The starting design is a 70-residue helical minibinder that lays its first two helices against the ribonuclease P protein component from Gammaproteobacteria. Every structure and binding effect described here is predicted by computation, not measured.

Target sequence: MLARLNLPRSARLLKGAEFKAVFDRRRATANELFRIHYADADHARLGMAVSRRVSPRAVVRNRIRRQIRESFRLRRLHLAPMHYVVLAKPAAAQANQAELRLALDQLWQRFNG

Starting design: MDKLYEEVKQDIIDAIDIGDSMGLLKDYKKGNKKAYILFLYNTVRKKYEGKSKEEFTKAFLKAIKKVLKQ

In silico complex, binder last:
């Protein structure tokens, strides 16, 4: 039961080629805080891009990454079978935990399936 | 046109953000700016192969100046 809430390596995109393959599909959706590029795949996998343009402070970037990862982990088994690359927008650096989570949940709802 | 320009601009920004986040691209401020711009052009061009090269290149040149104006 609890093991299904972990984010195993098989549910992550870790290599640049994997990110590029999703980016090249020219399919994306966004709100004020995040943009998600996506491509059809055999199961849901997550890549994260929180660049220094969002914040020069690593602690801020890691806080945002943690929220992205947690939002995906909690729903990954019910998402459409796609690879997802989530980019943070600069406004995400100003958002609190609840705002980050609401923005992510709104985007993930577009992929229930 | 304006839609193409805005789409290309966003794709340039996303490509930069992904590269920075993944360590795939060196910070262009420390490297060869011309080579970096060419890399971005070729990367983003792939998403627009259905558009004429002339139309895409015009939009790209306008967008890259805005994105990289420091």
């Amino acid at each position: 039961m609890l093991a299904r809430l972990n984010l195993p390596r098989s549910a992550r995109l870790l290599k640049g080629a994997e990110f590029k393959a999703v980016f090249d599909r020219r399919r994306a959706t966004a709100n004020e805080l995040f943009r998600i590029h996506y491509a059809d795949a055999d199961h849901a996998r997550l890549g994260m891009a929180v660049s220094r343009r969002v914040s020069p402070r690593a602690v801020v970037r890691n806080r945002i990454r943690r929220q992205i990862r947690e939002s995906f982990r909690l729903r990954r088994l019910h998402l459409a079978p796609m690879h997802y690359v989530v980019l943070a927008k600069p406004a995400a650096a100003q958002a609190n935990q609840a705002e980050l989570r609401l923005a992510l949940d709104q985007l993930w709802q577009r992929f229930n399936g | 046109m304006d839609k193409l320009y805005e789409e290309v601009k966003q794709d340039i920004i996303d490509a930069i953000d992904i590269g920075d986040s993944m360590g795939l691209l060196k910070d262009y401020k420390k490297g060869n700016k011309k080579a970096y711009i060419l890399f971005l052009y070729n990367t983003v061009r792939k998403k627009y192969e259905g558009k004429s090269k002339e139309e895409f290149t015009k939009a790209f040149l306008k967008a890259i100046k805005k994105v990289l104006k420091q």

On helix 1, binder I18 rests on the target's F19, F23 and L87, while binder E7, D14, D17 and D20 form salt bridges with target R26, R35, R53 and R52, respectively. Helix 2 lies alongside, near target K20, F23, D24 and R26.

The first candidate carries T43->Y in helix 2, and the modelled interaction gets stronger. Threonine only grazes target F23, whereas tyrosine lies against F23 and K20 and makes a backbone hydrogen bond with K20. The larger ring probably covers surface that threonine cannot reach. This design becomes the current lead.

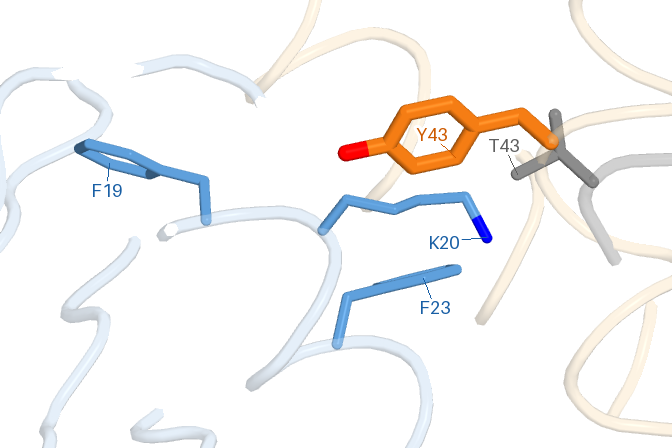
T43->Y, with the old side chain gray, the new one orange, and target F19, K20 and F23 blue. Each close-up shows one of several predicted models, with close polar atoms joined by dashes; only those that persist from model to model count as bonds in the text.

Together, D17->E, D20->A and S21->A in helix 1 are strongly disfavored by the calculation. The original residues hold the target's A49 to R53 stretch through hydrogen bonds and salt bridges, and the candidate cannot be placed reliably. Alanine has no polar group to offer this loop, a plausible cause, though the edits are not separated.

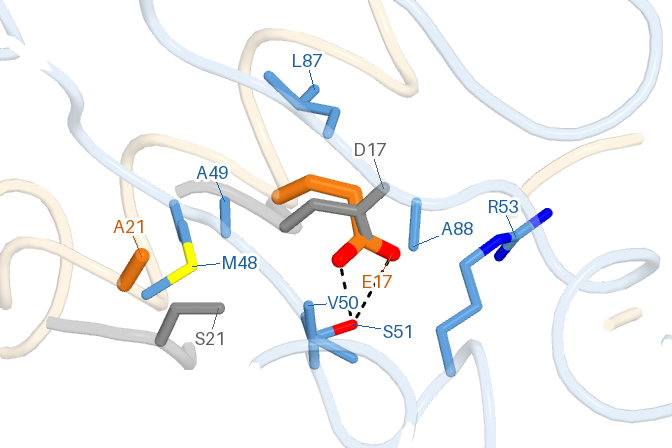
D17->E and S21->A near target A49, V50, S51 and R53.

With K29->E in a loop and K46->E and K47->R in helix 2, the modelled interaction is about unchanged. The glutamates gain salt bridges to target R52 and K20, but binder E46 sits near target D24 and binder R47 near target R26. Attraction and repulsion may cancel, and the edits are not kept.

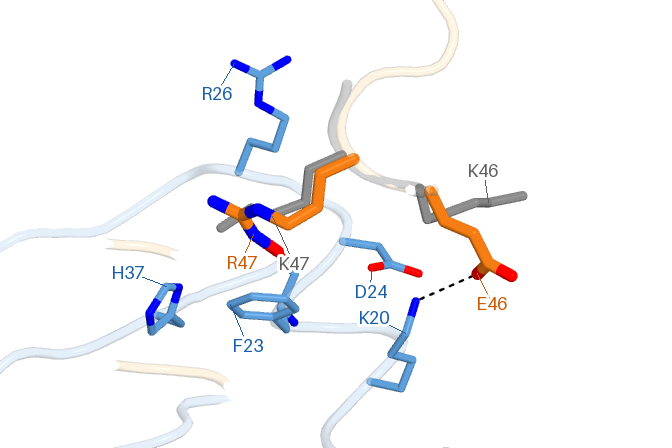
K47->R and K46->E beside target K20, F23, D24 and R26.

Pairing M22->Y in helix 1 with K47->M makes the modelled interaction much weaker. The tyrosine keeps target F19 but loses K15, and the methionine keeps lysine's packing without its hydrogen bond to the target F23 backbone. Binder S21 and K46 also lose contacts, so the cost could come from either edit.

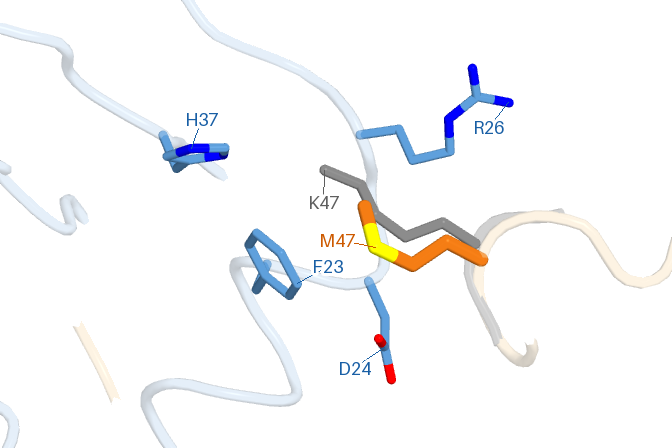
K47->M among target F23, D24, R26 and H37.

The calculation heavily disfavors the helix 1 combination D11->H, D17->N and I18->F. It finds no dependable placement, so the new contacts are unknown. Asparagine lacks the charge that pairs with target R53, and phenylalanine may crowd the space isoleucine fills among target F19, F23 and L87.

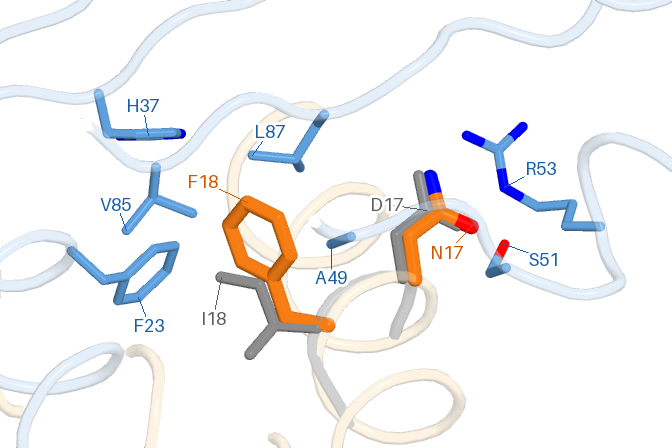
I18->F and D17->N laid onto the earlier design's pose, with target F23, S51, R53 and L87.

D11->L alone leaves the modelled interaction far weaker. Leucine touches target F23 just as aspartate does, while binder Y43 loses its hydrogen bond to target K20 and binder K46 leaves target D24. The local contact does not explain the drop, but these losses suggest that helix 2 shifts.

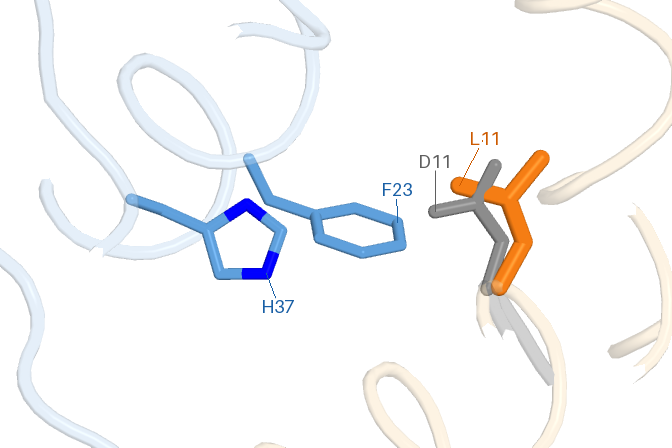
D11->L next to target F23 and H37.

A candidate with I18->F and D20->Q is sharply disfavored by the calculation, and its position on the target is uncertain. Glutamine cannot keep aspartate's salt bridge to target R52, and the ring may again be too bulky for the hydrophobic patch. Neither edit is tested alone.

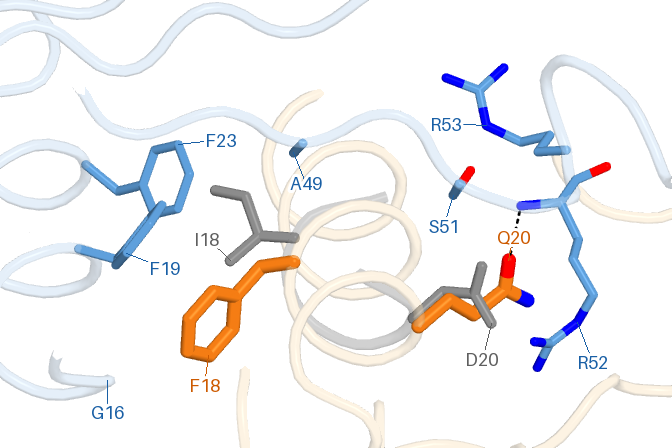
I18->F and D20->Q with target F19, F23, S51 and R52.

E7->D and D17->E, both in helix 1, greatly weaken the modelled interaction, and no trustworthy arrangement emerges. Both edits preserve charge while changing length by one carbon. This suggests that reach matters in at least one of the salt bridges to target R26 and R53.

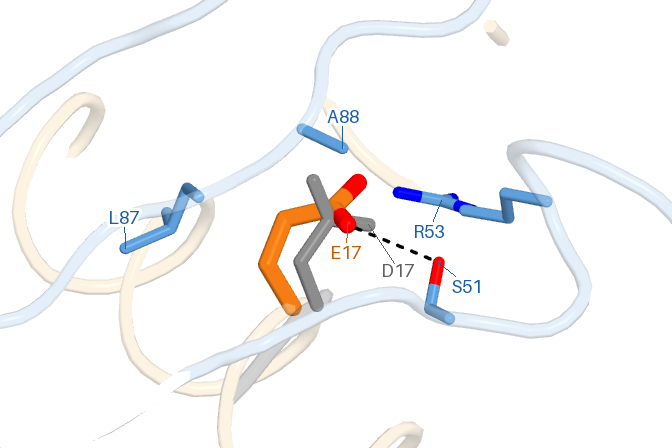
D17->E near target S51, R53, L87 and A88.

Combining D11->S with K51->D, in the loop after helix 2, is favored by the calculation. Serine still touches target F23. Binder K51 has no steady partner, but aspartate there bridges to target R26, which may outweigh a hydrogen bond lost by binder K47. Their separate shares are unknown, and both edits join the current lead.

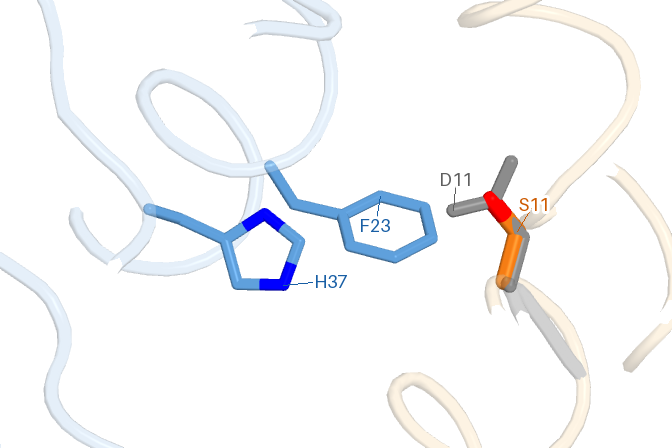
D11->S beside target F23 and H37.

After S11->V and Y43->E, the modelled interaction is much weaker. Valine keeps the contact with target F23, while glutamate trades tyrosine's packing and hydrogen bond for a salt bridge to target K20. Helix 2 also loses its packing against target D24. The charge pair may be a poor substitute for the ring, though valine could contribute, given the result with leucine.

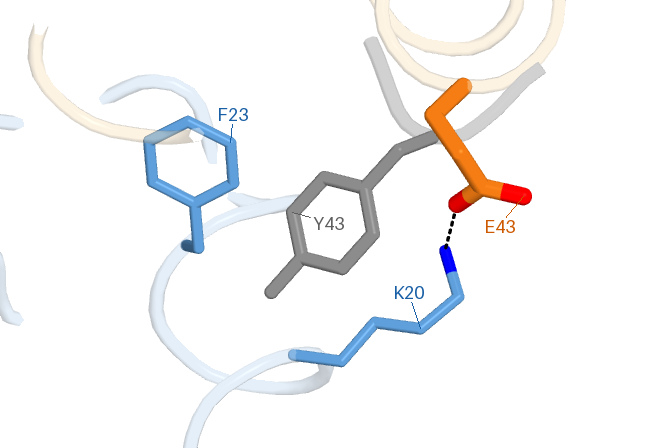
Y43->E with target K20 and F23.

D14->V with Y43->P is strongly disfavored by the calculation, which cannot settle on a binding mode. Valine cannot reproduce aspartate's bonds from helix 1 to target R35 and H37. Proline removes the aromatic ring and may also distort helix 2.

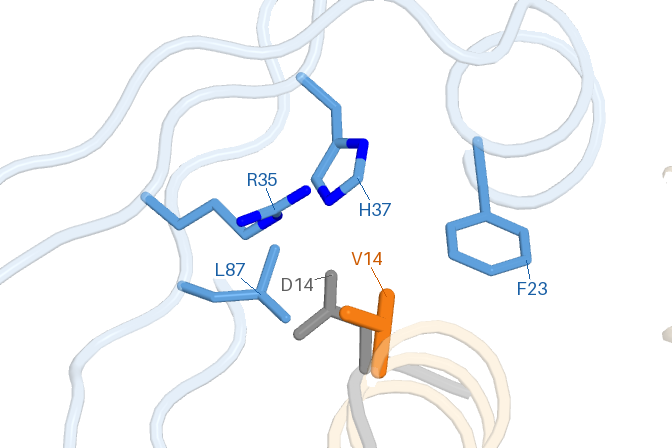
D14->V among target F23, R35, H37 and L87.

The edits E7->L and S21->W weaken the modelled interaction by a wide margin, leaving the placement unresolved. Leucine gives up the charge that pairs with target R26. Tryptophan may be too large where serine tucks against target A49 and bonds to the V50 backbone.

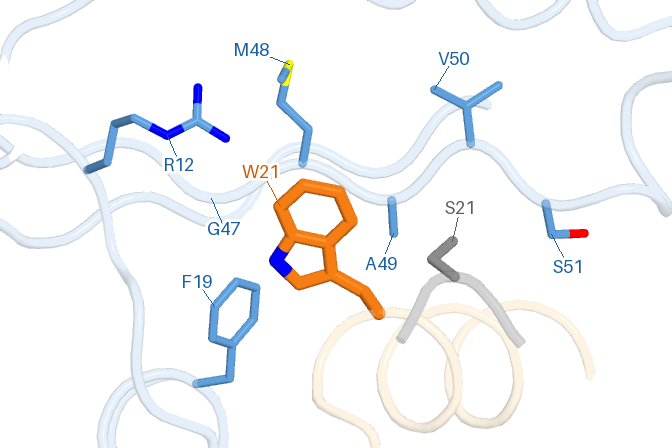
S21->W near target F19, M48, A49 and V50.

With S21->E, the loop edit L24->E and I64->V in helix 3, the modelled interaction gets stronger. Binder E21 retains serine's contacts, adds packing against target M48 and forms a salt bridge with target R65. Binder E24 only brushes target G16, and V64 has no steady target contact, so E21 is the likeliest contributor, though it is not isolated. All three edits are carried forward.

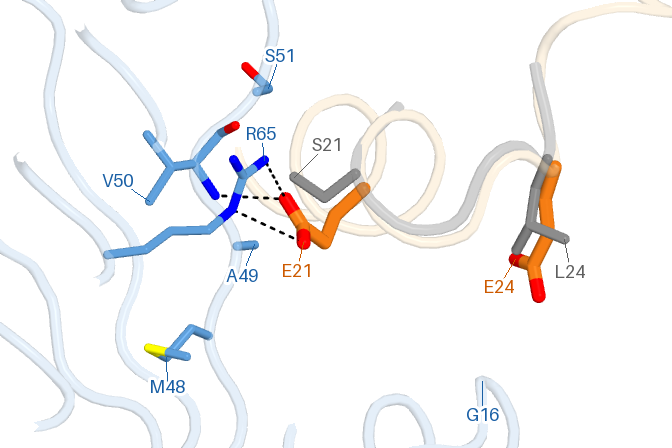
S21->E and L24->E with target G16, M48, V50 and R65.

Against this current lead, E21->I plus K46->E is heavily disfavored by the calculation, and no reliable complex results. Isoleucine cannot pair with target R65 or offer a side-chain hydrogen bond. The new glutamate also puts a negative charge where lysine touches target D24.

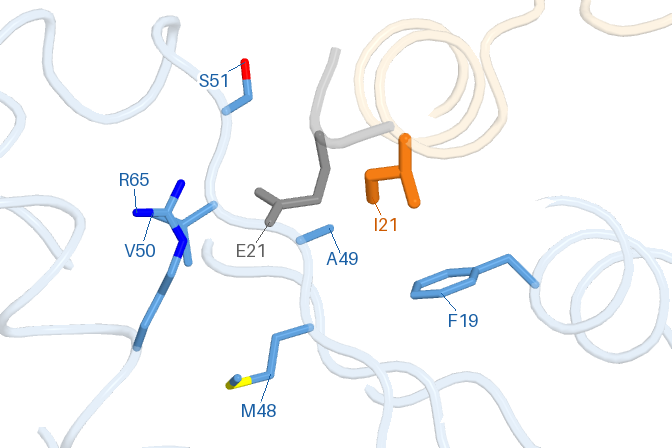
E21->I beside target M48, A49, V50 and R65.

The calculation favors the loop edit D27->P together with K47->A. Proline makes only glancing contact with target R52. Alanine keeps target D24 but gives up F23 and R26, while binder A15 and V44 now meet target F23 and binder D14 packs against target H37. Removing the long lysine may let the helices settle closer, or proline may stiffen the loop. Both edits enter the current lead.

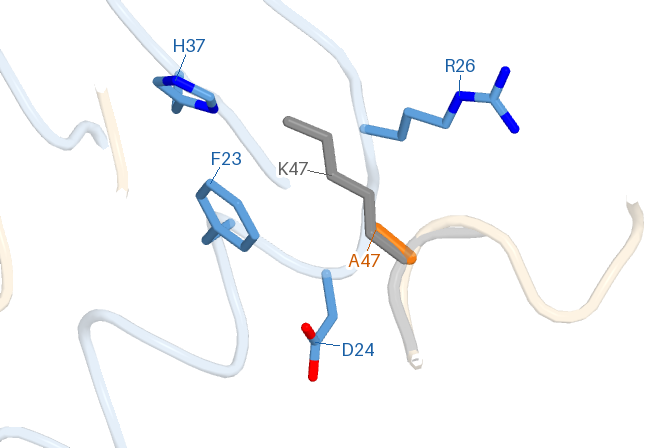
K47->A near target F23, D24, R26 and H37.

D20->N makes no appreciable difference to the modelled interaction. Aspartate lies against target S51 and R52 and bonds to the R52 backbone, whereas asparagine merely skims S51. The contacts do not explain why this costs so little, and the edit is not adopted.

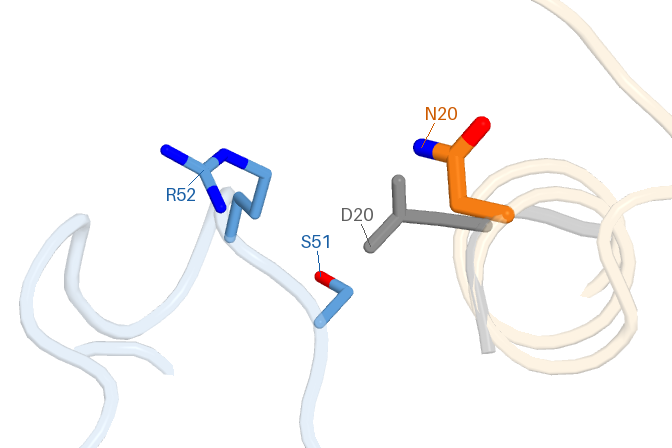
D20->N with target S51 and R52.

The best design overall carries D11->S, S21->E, L24->E, D27->P, T43->Y, K47->A, K51->D and I64->V. Its modelled interaction is far stronger than the starting design's, and its interface is predicted with confidence.

Final design: MDKLYEEVKQSIIDAIDIGDEMGELKPYKKGNKKAYILFLYNYVRKAYEGDSKEEFTKAFLKAVKKVLKQ

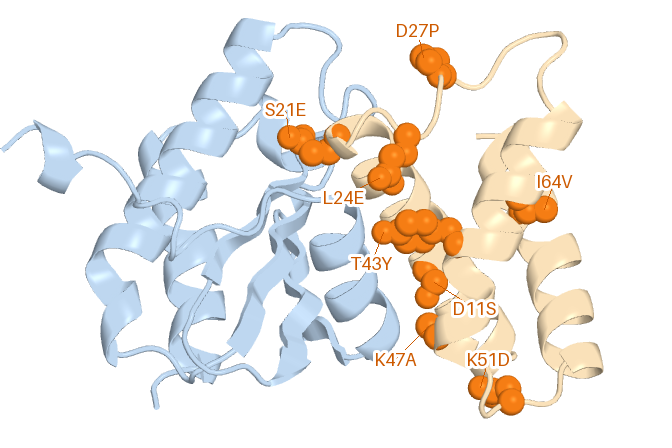
The whole final complex, with the target pale blue, the binder pale orange and the side chains that differ from the start as orange spheres.

The predictions favor a binder that covers target F19, F23 and L87 and surrounds that patch with acids facing the target's arginines. Binder I18, M22 and an aromatic Y43 supply the cover, helped by A15 and V44. Around them, binder E7 and D51 pair with target R26, D14 with target R35, D17 with target R53, and E21 with target R65. The favored designs have a small polar residue at binder position 11, alanine is enough at 47, and 20 tolerates a neutral amide.

The calculation disfavors leucine at binder position 11. On the less certain evidence of combined edits, it also disfavors phenylalanine at 18, bulky hydrophobic residues at 21, loss of the ring at 43, and changes to the length or charge of the acids that pair with arginines from positions 7, 14 and 17.